# Substitutions in an antibody Fv against a Methylomusa anaerophila plasmid stabilisation system protein

The target is a plasmid stabilisation system protein from Methylomusa anaerophila.

Target sequence: MVRYKLLIRKGALRQLESIVDYIAQDRPQVAQLQADKILDTIQLLDEFPFMGPITRDPKLAKKNYRVLPVEEYLVLYLINEDEDTVIVERILSAKQYSYYL

Starting Fv, with heavy (HC) and light (LC) chains each numbered sequentially: VH: EVQLQESGPSLVKPSQTLSLTCSVTGDSIIGVFWSWIRKFPGNKLEYMGYIFSKRNIHYHPSLKSRISITRDTSKNQHYLQLSSVTTEDTATYYCANDSYGYWGEGTLVTVSA VL: DIVLTQSPATLSVTPGDSVSLSCRASQSVDIFLHWYQQKSHESPRLLIKYATTLQSGIPSRFSGSGSGTDFTLSINSVETEDFGMYFCQQSNSNVWTFGGGTKLEIK

Predicted complex (target, then binder):
Amino acid sequence: MVRYKLLIRKGALRQLESIVDYIAQDRPQVAQLQADKILDTIQLLDEFPFMGPITRDPKLAKKNYRVLPVEEYLVLYLINEDEDTVIVERILSAKQYSYYL
Amino acid sequence: EVQLQESGPSLVKPSQTLSLTCSVTGDSIIGVFWSWIRKFPGNKLEYMGYIFSKRNIHYHPSLKSRISITRDTSKNQHYLQLSSVTTEDTATYYCANDSYGYWGEGTLVTVSA
Amino acid sequence: DIVLTQSPATLSVTPGDSVSLSCRASQSVDIFLHWYQQKSHESPRLLIKYATTLQSGIPSRFSGSGSGTDFTLSINSVETEDFGMYFCQQSNSNVWTFGGGTKLEIK
Repeated sequence: MVRYKLLIRKGALRQLESIVDYIAQDRPQVAQLQADKILDTIQLLDEFPFMGPITRDPKLAKKNYRVLPVEEYLVLYLINEDEDTVIVERILSAKQYSYYL
Repeated sequence: EVQLQESGPSLVKPSQTLSLTCSVTGDSIIGVFWSWIRKFPGNKLEYMGYIFSKRNIHYHPSLKSRISITRDTSKNQHYLQLSSVTTEDTATYYCANDSYGYWGEGTLVTVSA
Repeated sequence: DIVLTQSPATLSVTPGDSVSLSCRASQSVDIFLHWYQQKSHESPRLLIKYATTLQSGIPSRFSGSGSGTDFTLSINSVETEDFGMYFCQQSNSNVWTFGGGTKLEIK
């Protein structure tokens, strides 16, 4: 089995940081749990890079963007098969971006 | 592939400030909870505090008046400062990644006149 | 502080035995209880997080159960590489604490 390298863009990490910081204002342990769920789900992409479907957004679908839901959030990513690399581009609110699903 | 390395002095005098650096290689420190943990003689473990971001830092209440945990994302490092140390602060100090549960090798710090 | 009491302090077993290690919290920690292993001359590693979730790369012979105040780490068919110290740790409050540990040793 080919294990893919995972690359998380700094922009995506800053989006995760903002999400977690917002939750942590009231419930720090819930914020940590949410961060871990998102990161653990991203980690699965090293074995299962195609598990997220192509996004339903037509513009991003043409560029082969994939979307992976994690509870109230979405992981938007690309696969570079020539380099065996998954690139996580964004981590977004599922409520605000539900049309990607 | 992620590696954590603690660095700093091995001997500190009472009343001084203990300063330690955790250097992280192989991944970014952004988006992960990072903690400082110490192991006392007798194998007792104490979480000293953790940092996620500049807005999300928490300390053990017994240390709150003399501890500071900070980070520098451009250097991919986080830092511990513990002021006004006594011999009771002698311990092995670890930094740790709380999301994946990786710890550094630890560094023994002795507080002695 | 939330006190975590681990029992037994030492557990002597033969490889192939199945064992259970106990962690009891002085007040509810909900699911925010994690298990670490530390072998001699090694850094601790995470086995189980959030009471029951097996960490990636950890053998399936390890499992966790419990919630609230009573937690168990189970090892089915202990292997020789499993001997060492086991710690529980809670993250239910801003004051994270460890248990005193259980030493798993060869009989």

All structures here are predicted, and every binding outcome is computed from them rather than measured.

## HC S53N + LC F32Y

HC S53N + LC F32Y has essentially no effect on predicted binding. In CDR-H2, N53 keeps the serine's hydrogen bond to target D21 but loses its packing against E17. HC N56 gains a hydrogen bond to D21, while HC F52 loses contact with it. In CDR-L1, tyrosine covers target Q29 and L33 as phenylalanine does. The starting Fv remains the working design.

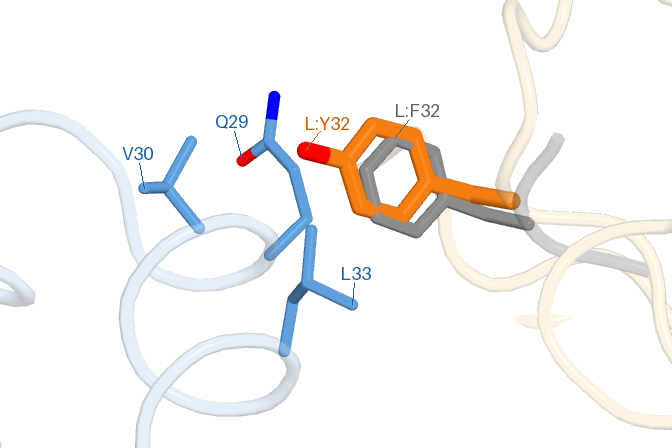
LC F32Y beside target Q29, V30 and L33, with the old side chain gray, the new one orange and target residues blue. In every panel, a dashed line is a polar contact in that particular model; some don't hold up in repeat predictions, and the text doesn't count them.

## LC Y50R

LC Y50R seems to hurt predicted binding badly and is dropped. This CDR-L2 tyrosine lies against target L33 and D36 and hydrogen-bonds to D36. Arginine might suit that aspartate, but the mutant cannot be placed reliably on the target, so its contacts are unknown.

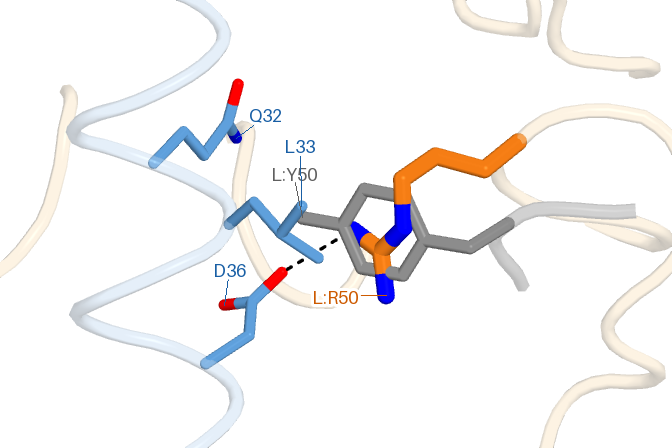
LC Y50R with target Q32, L33 and D36.

## HC Y100N

The modelled interaction of HC Y100N gains strength over the working design. The CDR-H3 tyrosine only grazes target L39, D40 and Q43, and asparagine makes no persistent contact, while LC N94 now rests against target P28. Removing a poorly used ring may help the Fv settle, though the contacts do not establish why. This mutant becomes the working design.

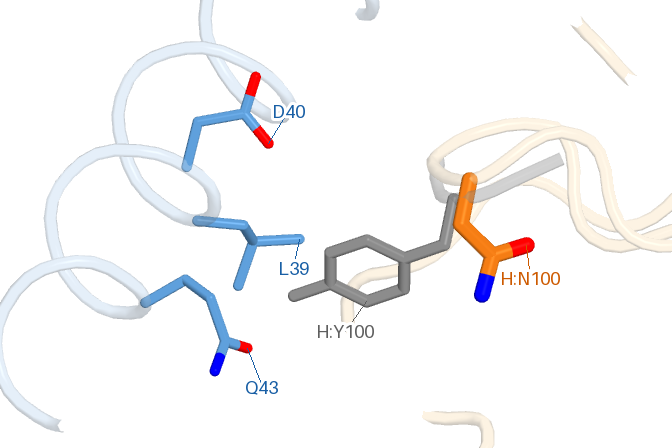
HC Y100N with target L39, D40 and Q43.

## LC F32D

The predicted affinity of LC F32D trails far behind that of the working design, and the model finds no convincing way to seat it. A small, charged carboxylate is probably a poor replacement for the ring covering target Q29 and the hydrophobic L33. The phenylalanine stays.

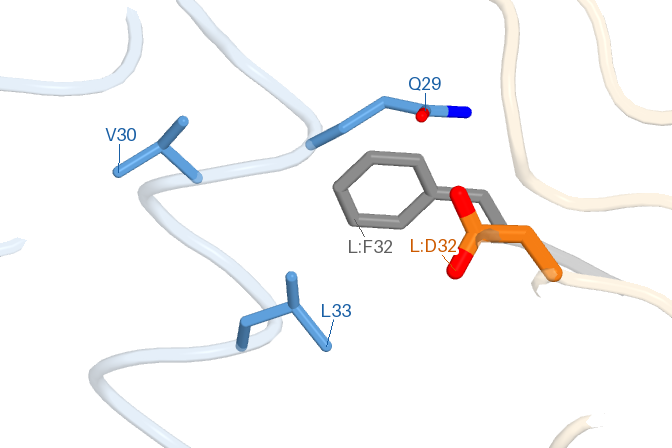
LC F32D with target Q29, V30 and L33.

## LC Y50R on the HC Y100N background

Incorporating LC Y50R here is expected to reduce affinity sharply, and it is again discarded. Arginine forms a salt bridge with target D36 and still touches L33, but lacks the tyrosine's packing against D36 and its hydrogen bond to the L33 backbone. LC F32, N94 and W96 also lose target L33, P28 and Q32, respectively. The salt bridge apparently cannot replace a ring that helps seat the light chain.

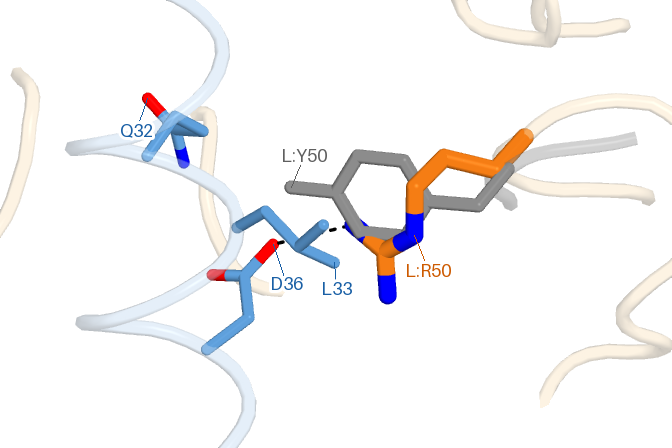
LC Y50R in the HC Y100N background, with target Q32, L33 and D36.

## HC F33P + HC S99A

The HC F33P + HC S99A mutant may well bind far less tightly than the working design, the model suggests. Proline in CDR-H1 gives up the ring's contacts with target V20 and Q32, and alanine in CDR-H3 cannot make the serine's hydrogen bond to target D36. The Fv shifts, with HC I30 leaving target L13 and HC I29 reaching I8 and L39. Either substitution could be responsible, and neither is kept.

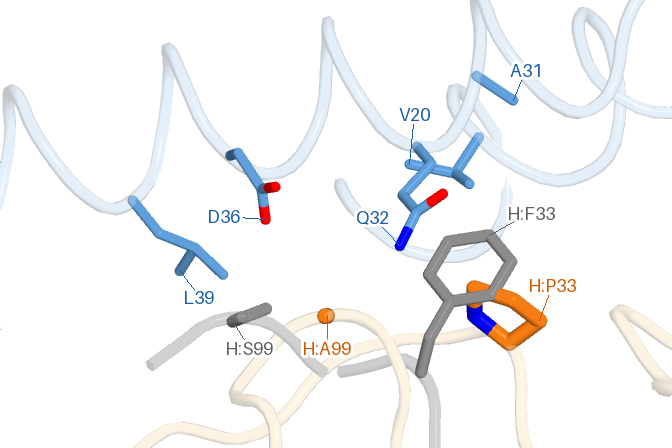
HC F33P + HC S99A with target V20, A31, Q32, D36 and L39.

## LC F32L

LC F32L weakens predicted binding and is set aside. Leucine holds on to target Q29 but loses L33. With tyrosine tolerated in the earlier pair and aspartate very costly, this position seems to need the reach of an aromatic ring as well as hydrophobicity.

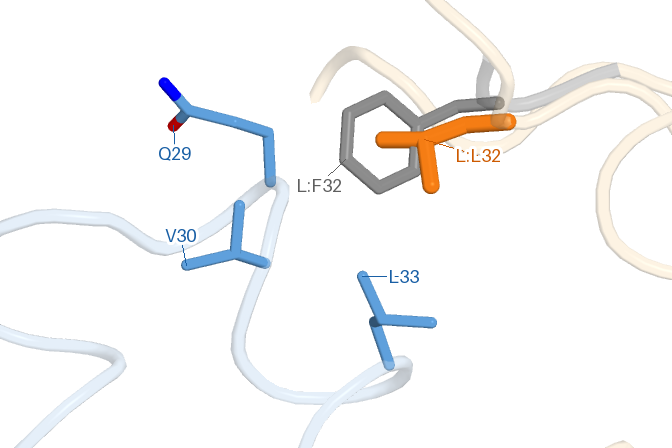
LC F32L with target Q29, V30 and L33.

## HC D98N

HC D98N seems hardly to matter for predicted binding. The CDR-H3 aspartate only brushes target Q32 and D36. Asparagine removes the charge and adds a backbone-mediated hydrogen bond to Q32, while LC N94 loses target P28. These changes may cancel or simply count for little, and the working design stands.

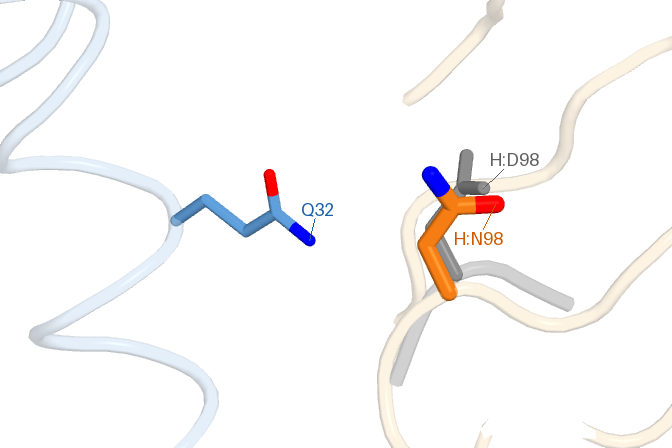
HC D98N with target Q32.

## HC F33L

The computed interaction of HC F33L loses strength against the working design. Leucine keeps target Q32 but lets go of V20. Nearby, HC F52 trades target E17 and D21 for P28, and HC I30 trades E17 for L39. Spanning V20 and Q32 seems to take a ring, which may also steady the neighboring loops, so phenylalanine is retained.

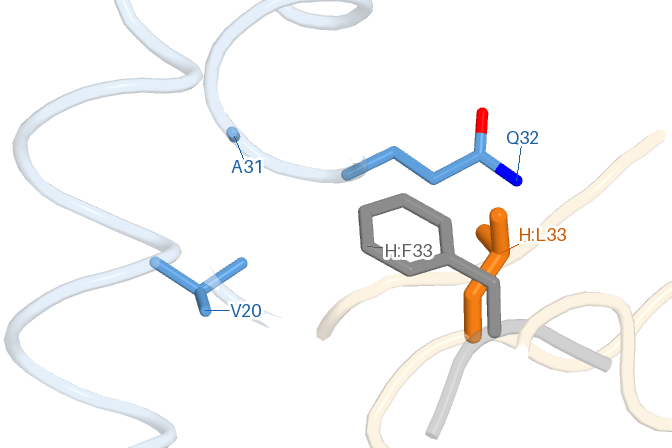
HC F33L with target V20, A31 and Q32.

## HC S99E

The predicted affinity conferred by HC S99E falls far below that of the working design. Glutamate reaches target L39, but replaces the hydrogen bond to D36 with a negative charge close to both D36 and D40. Repulsion probably outweighs the added packing, and the substitution is dropped.

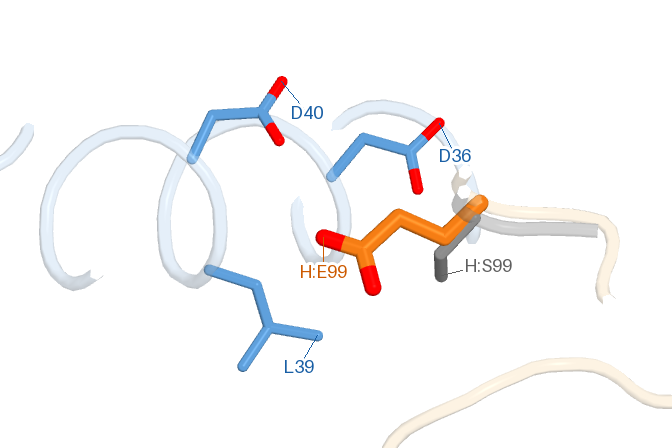
HC S99E with target D36, L39 and D40.

## HC F33L + HC R55L

Incorporating HC F33L + HC R55L is predicted to cut affinity severely, so neither is kept. The CDR-H1 leucine again misses target V20, and the CDR-H2 leucine forfeits the arginine's salt bridge to target D21. LC N94 and W96 also lose target P28 and Q32. The drop exceeds that of HC F33L alone, suggesting that the salt bridge contributes, at least in this background.

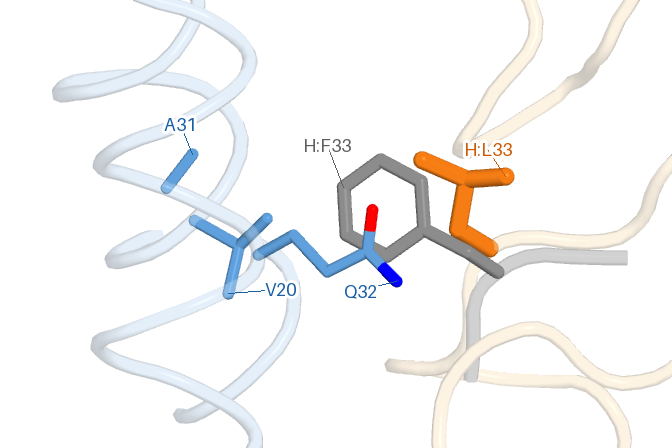
HC F33L from the double mutant, with target V20, A31 and Q32.

## LC I31P + LC K49S

The LC I31P + LC K49S mutant may well bind much less tightly than the working design, going by the prediction. I31 in CDR-L1 only skims target L33, while framework K49 forms a salt bridge with target D36, having paired with D40 in the starting Fv. Neither replacement engages the target. The lost charge pair is a plausible cause, but proline could also distort the loop. Both are discarded.

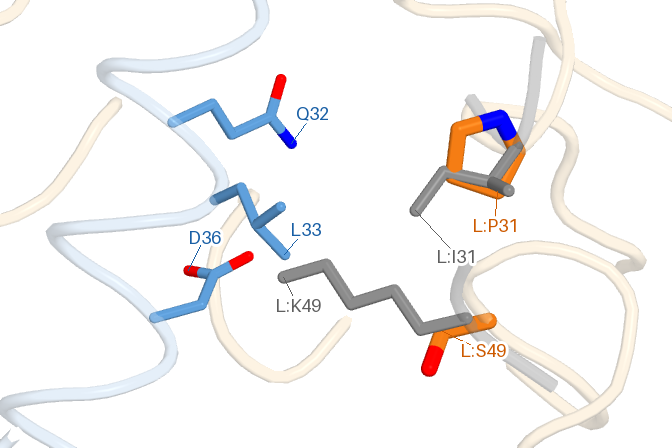
LC I31P + LC K49S with target Q32, L33 and D36.

## HC N56L

HC N56L weakens computed binding and is not carried forward. The CDR-H2 asparagine sits loosely by target D21 and A24, and leucine packs against A24. Framework HC R71 also comes near the like-charged target R14, but it does so in the neutral HC D98N mutant too. The contacts offer no clear explanation.

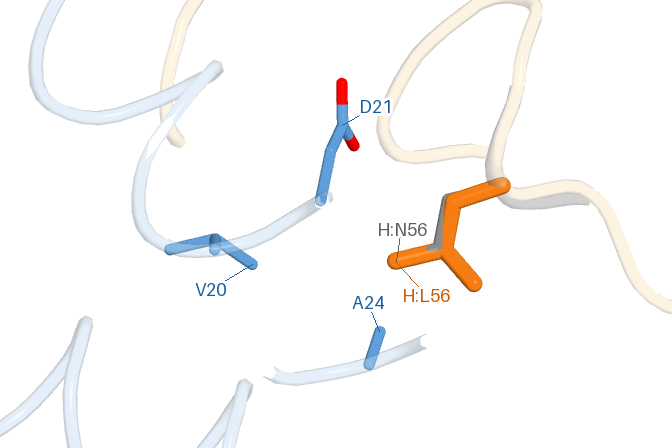
HC N56L with target V20, D21 and A24.

## HC F33Y

HC F33Y seems to help predicted binding and joins HC Y100N in the working design. Tyrosine preserves the contacts with target V20 and Q32, consistent with a need for a ring here. No new hydrogen bond appears, HC I30 loses target E17, and HC R71 approaches target R14, so the contacts leave the advantage over phenylalanine unexplained.

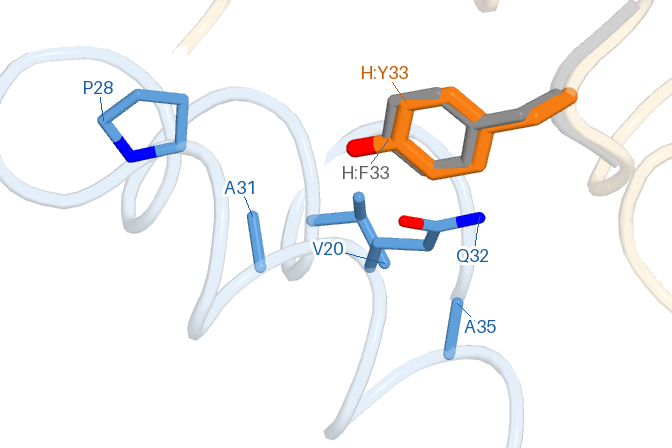
HC F33Y with target V20, P28, A31, Q32 and A35.

## HC K54E + HC S99K

The modelled interaction of HC K54E + HC S99K gains strength over the working design, and both are kept. Position 54 in CDR-H2 has no lasting target contact with either side chain. In place of the serine's hydrogen bond to target D36, K99 lays its long chain along D36 and L39 and forms a salt bridge with D40. Given the penalty for glutamate here, charge complementarity is an attractive explanation, although neither substitution is tested alone.

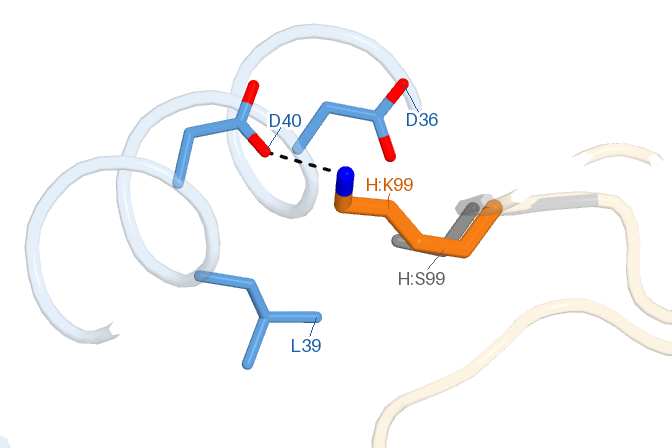
HC S99K from the double mutant, with target D36, L39 and D40.

## The resulting design and what the target favors

The best design carries HC F33Y + HC K54E + HC S99K + HC Y100N. Its interface is confidently modelled, and its predicted binding is far better than that of the starting Fv.

Final sequence: VH: EVQLQESGPSLVKPSQTLSLTCSVTGDSIIGVYWSWIRKFPGNKLEYMGYIFSERNIHYHPSLKSRISITRDTSKNQHYLQLSSVTTEDTATYYCANDKNGYWGEGTLVTVSA VL: DIVLTQSPATLSVTPGDSVSLSCRASQSVDIFLHWYQQKSHESPRLLIKYATTLQSGIPSRFSGSGSGTDFTLSINSVETEDFGMYFCQQSNSNVWTFGGGTKLEIK

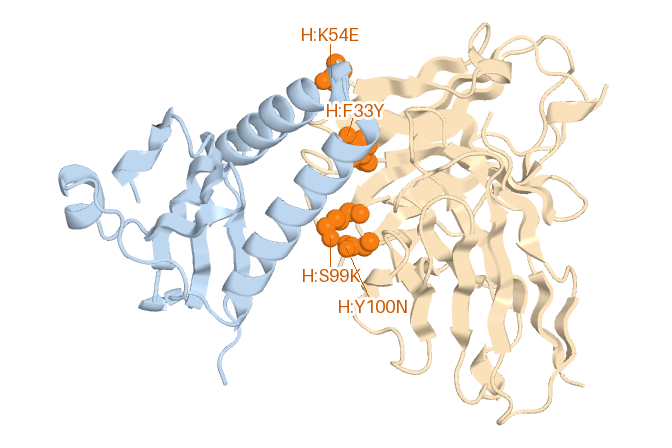
The whole final complex, with the target pale blue, the binder pale orange and side chains that differ from the start as orange spheres.

The predictions favor aromatic rings against this helical surface: tyrosine at HC 33 over target V20 and Q32, phenylalanine or perhaps tyrosine at LC 32 over target Q29 and L33, and tyrosine at LC 50 against target L33 and D36. HC I30, HC F52 and LC W96 supply further packing, but are never varied.

Around the target's acidic residues, the favored designs carry positive charge, with HC R55 at D21, LC K49 at D36 and HC K99 at D40, though the evidence for each comes from paired substitutions. At HC 100, asparagine is preferred to a loosely engaged tyrosine.

The predictions argue against shrinking the rings at HC 33 and LC 32, placing a carboxylate at LC 32 or HC 99, and putting leucine at HC 56. They also disfavor trading LC Y50 for arginine, even though it offers a salt bridge.